We begin with a nanobody of 119 residues, modelled against a LytTR family DNA-binding domain-containing protein from Gemmatimonas sp.

Here is the target: MTEHGTVHVVPVRDIEWVQADGYNLWLHTATRAWLIRERMHRMEARLQPIGFLRVHRSALVRLNAIQSIESPDNTELSAVLHSGTRVKLARDRLNALRNAL

And here is the starting design: QVKLQESGGGLVQPGGSLRLSCASSVPISIFDVMGWYRQAPGKQRELVAGISSDGSIKYADSVKGRFTISRDDAKNTVFLQMNSLTTEDTAVYYCNANILVGLYILDYWGQGTQVTVSS

Co-folded model of the target and the binder:
Amino acid sequence: MTEHGTVHVVPVRDIEWVQADGYNLWLHTATRAWLIRERMHRMEARLQPIGFLRVHRSALVRLNAIQSIESPDNTELSAVLHSGTRVKLARDRLNALRNAL
Amino acid sequence: QVKLQESGGGLVQPGGSLRLSCASSVPISIFDVMGWYRQAPGKQRELVAGISSDGSIKYADSVKGRFTISRDDAKNTVFLQMNSLTTEDTAVYYCNANILVGLYILDYWGQGTQVTVSS
Repeated sequence: MTEHGTVHVVPVRDIEWVQADGYNLWLHTATRAWLIRERMHRMEARLQPIGFLRVHRSALVRLNAIQSIESPDNTELSAVLHSGTRVKLARDRLNALRNAL
Repeated sequence: QVKLQESGGGLVQPGGSLRLSCASSVPISIFDVMGWYRQAPGKQRELVAGISSDGSIKYADSVKGRFTISRDDAKNTVFLQMNSLTTEDTAVYYCNANILVGLYILDYWGQGTQVTVSS
């Protein structure tokens, strides 16, 4: 499999969340991120069947990585991941998230 | 089988320049993103610059304006032009390429090239 140098095979199921960054996406685990050339709506279509949900126009989250939903000032919502990462949650996505959990 | 080979590292004085090359054993058009990471002693590996297959570019804030990433698909090579170097740029520089295939990221690394900036 790996010969000279290193290659890592990372299942996308191990990604905790996806963050939009211009024309690219950051795919995050707790310890690392990968920059991938792809549009968010296409990534959403690819990952939704394996347990990801679009929670904000800039964020797609693996459902089982979510620890809690917080609204510290009652105007901003966050999905808080088991890793401690806080991901923006759009108000109009709250019910979809609650129903999927 | 994919191999990435860095070259162009070395010793340079502050304010100087270096150009790193990363040659790929396969066409670089197959990768979603190629780029450069660096790791200084005692620090975590960090992104320096990335270039996507469509030519979109991302830089770390610490190198923006000083470093330029480019690609030459005909030569299967990605370059990092590093100008106005400081001692803070001293690190091992690694070529990275990744591709999303189905539900897997294939994440390829070179062995690294040392860049040392000192007077």

Numbering runs sequentially along each chain. All the structures and binding effects we discuss are computed, not measured.

The nanobody lays its CDR3 and the adjoining framework along a target strand. Binder residues L103, I105, D107 and W109 form backbone hydrogen bonds with target V12, V10, H8 and T6, respectively. CDR1 rests against the target's L35 and I36, while CDR2 makes salt bridges to its D21 and R37. Each variant carries one replacement and is compared with the template, our best design so far.

## D32F

Binder D32, in CDR1, packs against target I36, and we make it phenylalanine. With D32F, the binder may well hold the target far less avidly. No reliable pose emerges, so we can only infer that this spot favors a small polar group over an oily ring.

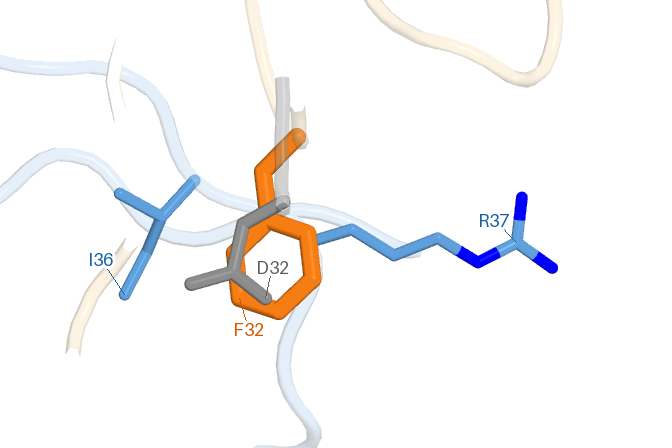
D32F near target I36 and R37, with the old side chain gray, the new one orange and target residues blue. Only one of the repeated predictions is pictured each time, with dashes for its possible hydrogen bonds; the text follows the consensus of the predictions, so the two can differ.

## L100W

In CDR3, L100 touches target I36, M43 and R46. For L100W, the prediction is strongly unfavorable. The complex cannot be placed with confidence, perhaps because tryptophan is too bulky for the space between strand and helix.

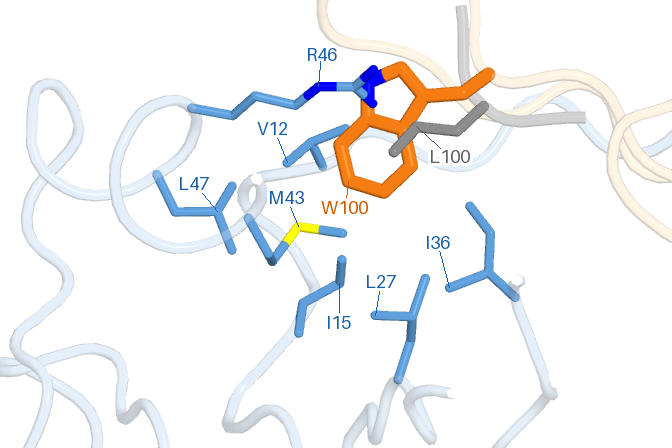
L100W among target residues including I36, M43 and R46.

## D54V

D54, in CDR2, packs on target R37 and forms a salt bridge with it. Checked in silico, D54V looks like a wash, and we keep the template. Valine still packs on R37, while binder S53 gains a hydrogen bond to that arginine and binder K58 meets target W26. These may offset the lost salt bridge.

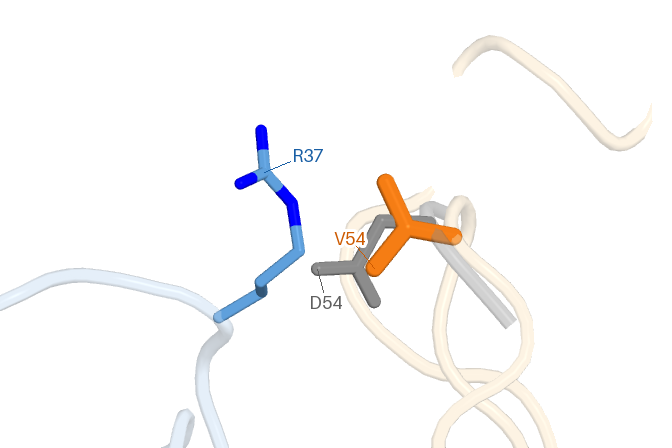
D54V beside target R37.

## N98H

N98, in CDR3, only grazes target W34, L35 and I36. Introducing N98H raises the predicted affinity, and this variant becomes the template.

Histidine packs on W34 and hydrogen-bonds to the L35 backbone, so its polar ring probably helps by doing both jobs. Binder K58 also gains contact with target W26. Three contacts drop away: binder V33 with target I36, binder L47 with target W26, and the hydrogen bond from binder D107 to target W34.

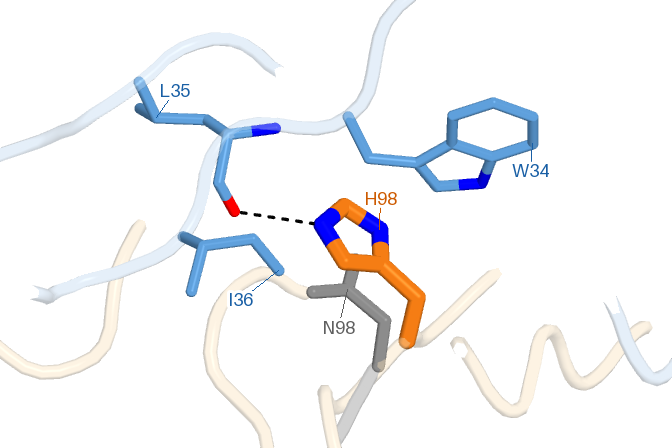
N98H beside target W34, L35 and I36.

## N96Y

N96, at the base of CDR3, just brushes target R32. With N96Y, the modelled association deteriorates sharply. We get no dependable pose, and such a light contact explains little, though tyrosine may simply lack room.

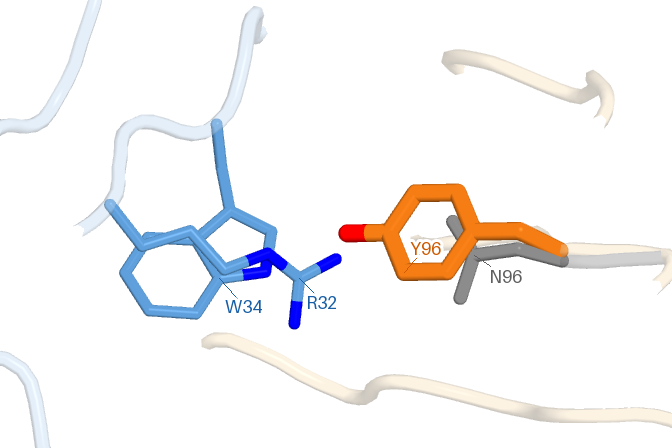
N96Y laid onto the template's pose, near target R32 and W34.

## D107Q

In CDR3, D107 packs on target H8, pairs with its backbone and forms a salt bridge to target R32. Notice that D107Q is expected to weaken the complex greatly. No convincing arrangement remains. Glutamine has the same backbone, so the likely cause is the lost charge or the extra length.

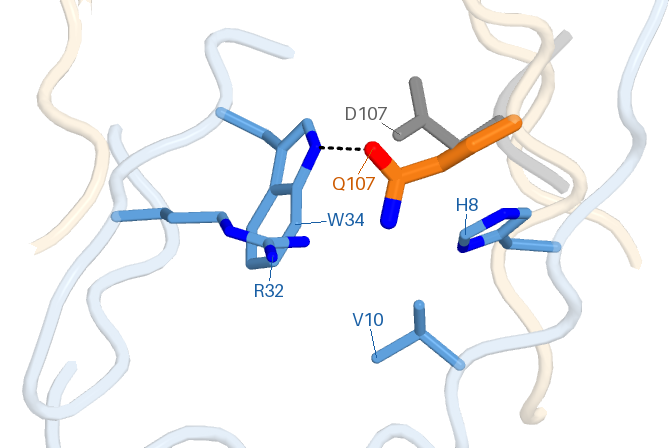
D107Q with target H8, V10, R32 and W34.

## L100A

In the current template, L100 packs on target I36 and M43. With L100A, the binder may well grip the target much less tightly. Alanine keeps I36 but misses M43, while binder K58 loses target W26 and binder L103 loses target I50. Leucine's reach seems to steady the wider interface.

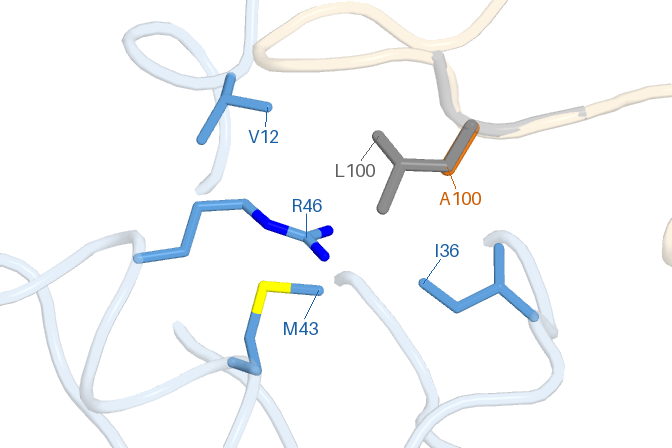
L100A with target V12, I36, M43 and R46.

## D32V

We return to D32, which lies against target I36, and try valine. The computed verdict on D32V is heavily unfavorable, with no trustworthy pose. Since a small hydrophobic residue fares like a large one, aspartate's polarity probably matters.

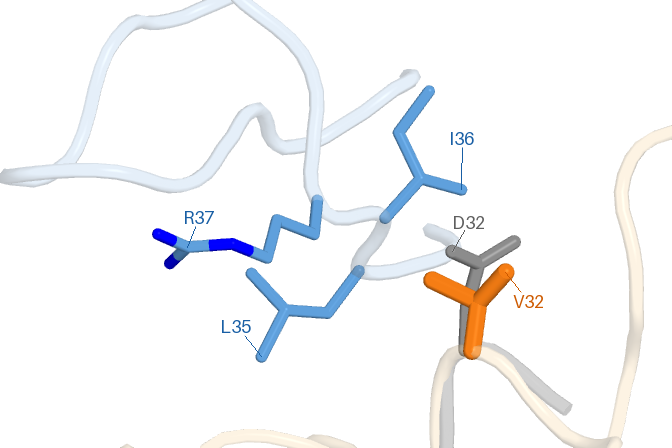
D32V near target L35, I36 and R37.

## I105M

I105, in CDR3, pairs with the backbone of target V10 and packs on target L27 and W34. In silico, I105M looks like a major downgrade. Methionine keeps the backbone bond and W34 but loses L27, although binder D107 gains packing on W34. Isoleucine's branched shape, well suited to strands, probably fits better than a flexible chain.

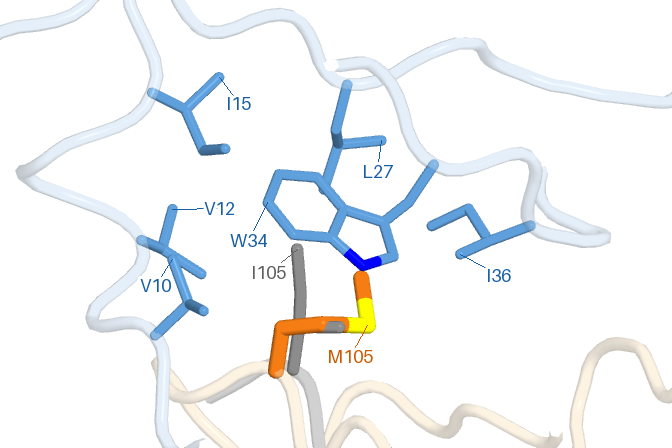
I105M among target residues including V10, L27 and W34.

## L106W

Next door, L106 packs on target V9. Introducing L106W leaves the predicted affinity about where it is, so the template stays. Tryptophan also packs on V9 and adds nothing new, suggesting that its extra bulk points away from the target.

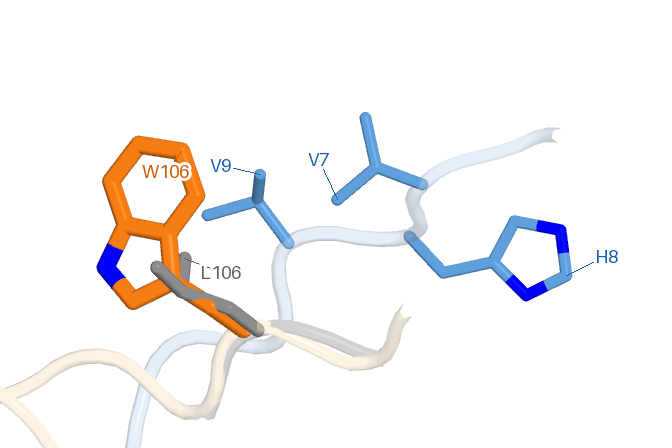
L106W beside target V7, H8 and V9.

## H98F

H98 packs on target W34 and hydrogen-bonds to the backbone of target L35. With H98F, the computed association falls off steeply. Phenylalanine keeps the packing but cannot make the hydrogen bond. Binder V33, L100 and I105 also lose contact with target L35, M43 and L27, respectively. A ring alone apparently does not suffice.

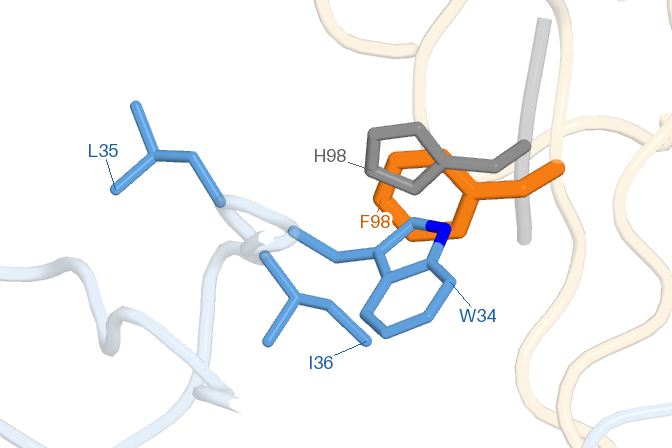
H98F beside target W34, L35 and I36.

## L103T

L103, in CDR3, bonds to the backbone of target V12 and packs on target R46 and I50. We expect L103T to weaken the complex. The backbone bond survives, but both packing contacts go, probably because threonine is too short.

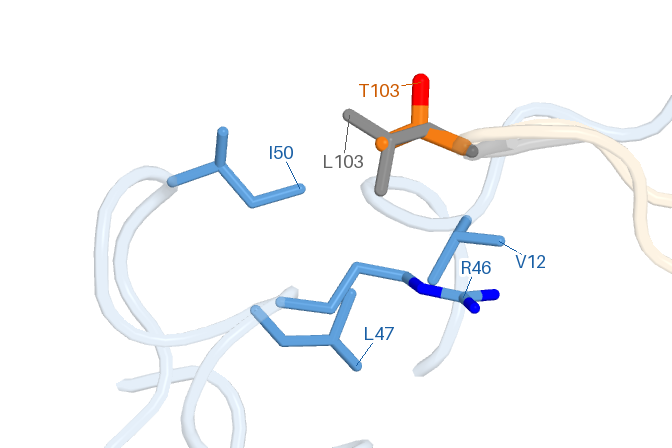
L103T with target V12, R46, L47 and I50.

## L103V

Now we put valine in place of that same leucine, which spans target R46 and I50. With L103V, the binder may well bind far less avidly. Valine keeps the V12 bond and I50 but misses R46, again suggesting that length matters. The contacts do not explain why it fares worse than threonine.

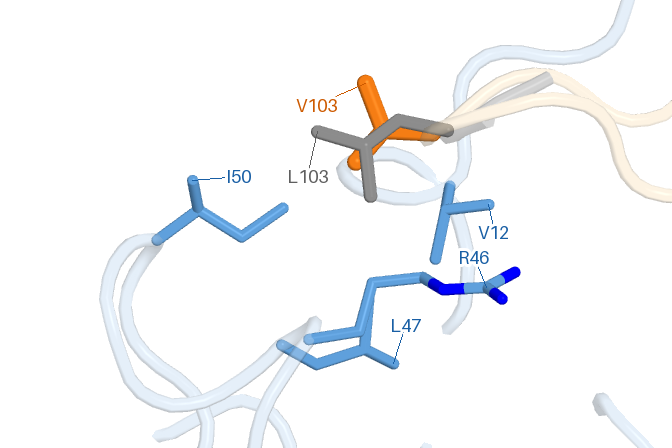
L103V with target V12, R46, L47 and I50.

## L100Y

We go back to L100, against target I36 and M43. The forecast for L100Y is very unfavorable, and the binder finds no settled position. Like tryptophan, tyrosine probably overfills the space.

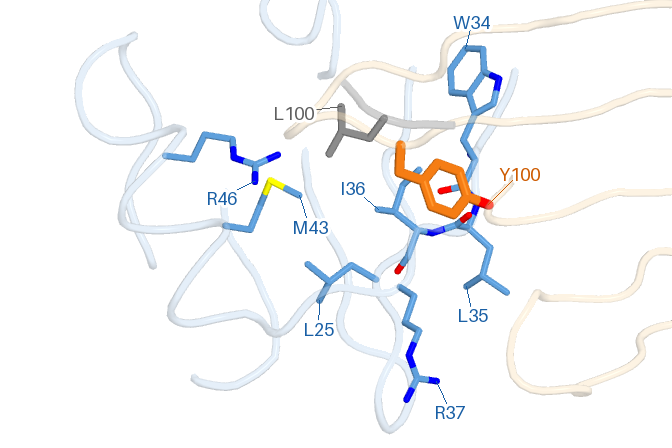
L100Y laid onto the template's pose, near target residues including I36, M43 and R46.

## Y104R

Y104, in CDR3, lies on target V9 and P11. Checked computationally, Y104R looks like a severe downgrade. No credible pose results. A flexible, charged arginine is presumably a poor substitute for a flat ring on this nonpolar patch.

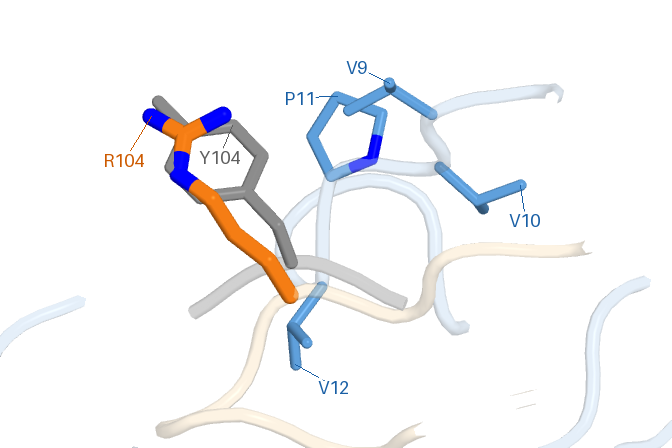
Y104R laid onto the template's pose, beside target V9, V10, P11 and V12.

## Y104L

Here leucine replaces the tyrosine covering target V9 and P11. Introducing Y104L drastically lowers the predicted affinity, and the pose is again uncertain. Hydrophobicity alone seems insufficient, which fits the tendency of aromatic rings to stack on proline.

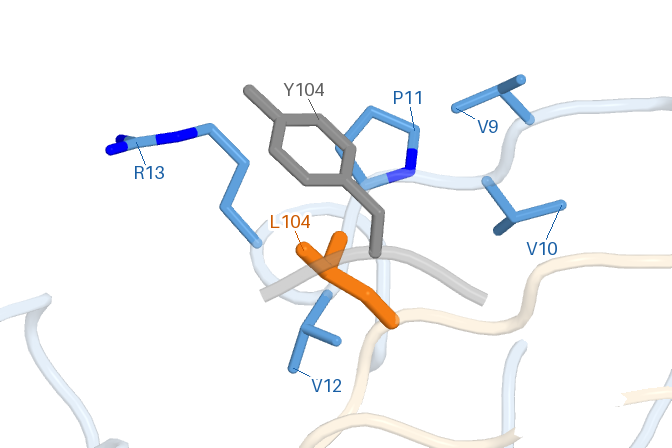
Y104L laid onto the template's pose, beside target residues including V9 and P11.

## V33T

V33, in CDR1, packs on target L35. With V33T, the modelled association improves, and we carry this variant forward as the template. Threonine trades that packing for a hydrogen bond to the L35 backbone. It has nearly valine's shape, so the likely benefit is a hydroxyl that satisfies a polar group on the target's strand.

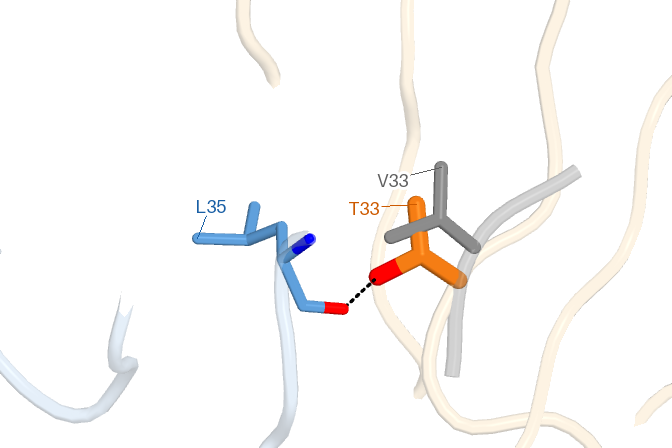
V33T beside target L35.

## I105G

In this template, I105 pairs with the backbone of target V10 and packs on target V10 and W34. Note that I105G is expected to weaken the complex substantially. The pose is no longer well defined. Glycine removes the packing side chain and probably loosens the strand as well.

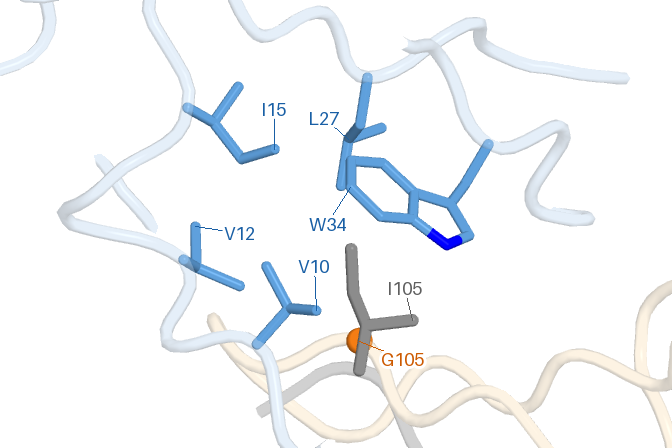
I105G laid onto the template's pose, with target residues including V10, L27 and W34.

## L100D

L100 still rests on target I36 and M43, and we make it aspartate. With L100D, the binder may well lose much of its hold. No firm pose appears. Although target R46 is nearby, putting a charge against these hydrophobic residues is probably too costly.

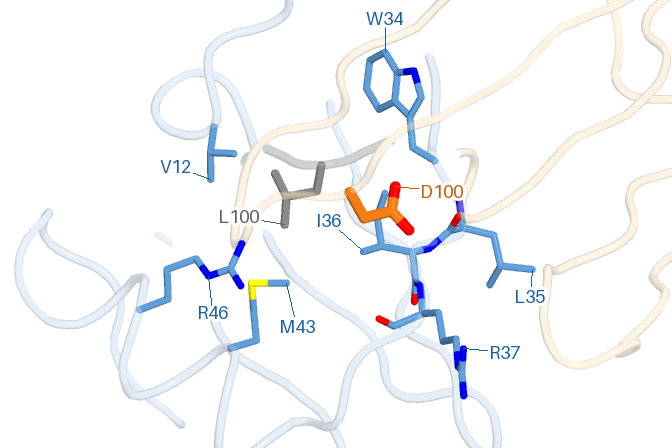
L100D laid onto the template's pose, near target residues including I36, M43 and R46.

## The resulting design

Our best design carries N98H and V33T: QVKLQESGGGLVQPGGSLRLSCASSVPISIFDTMGWYRQAPGKQRELVAGISSDGSIKYADSVKGRFTISRDDAKNTVFLQMNSLTTEDTAVYYCNAHILVGLYILDYWGQGTQVTVSS

It is predicted to bind far better than the starting design, with a confidently modelled interface. Both new side chains hydrogen-bond to the backbone of target L35. Binder D32 now also bonds to the backbone of target R37, which fits its apparent need for polarity.

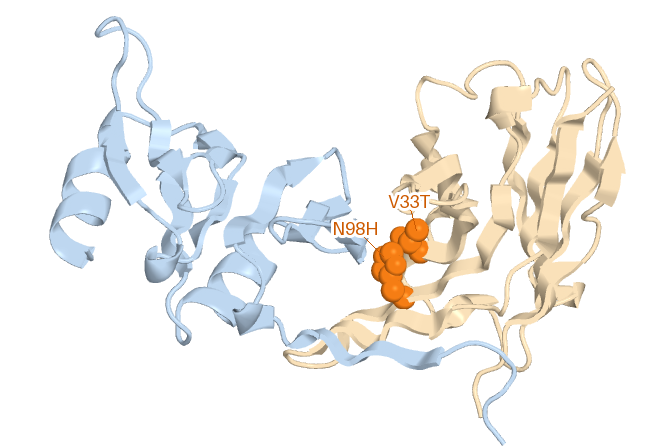
The whole final complex, with the target pale blue, the binder pale orange and the changed side chains as orange spheres.

## What this target wants

The predictions favor a binder that pairs its backbone with target T6, H8, V10 and V12 and supports that pairing with closely fitted side chains. That means leucine at binder position 100 against target I36 and M43, leucine at 103 reaching R46 and I50, tyrosine at 104 over V9 and P11, and isoleucine at 105 against V10 and W34. Aspartate at 107 supplies the salt bridge to target R32.

Along the target's W34 to R37 stretch, the predictions favor polar partners for the backbone: aspartate at binder position 32, threonine at 33 and histidine at 98, whose ring also packs on W34. Binder positions 54 and 106 each tolerate the one replacement tried, without gain.

The predictions argue against hydrophobic replacements at 32, phenylalanine at 98, tyrosine at 96 and glutamine at 107. They also disfavor shortening 103, removing the ring at 104, giving up the branched side chain at 105, or putting anything much larger, much smaller or negatively charged at 100.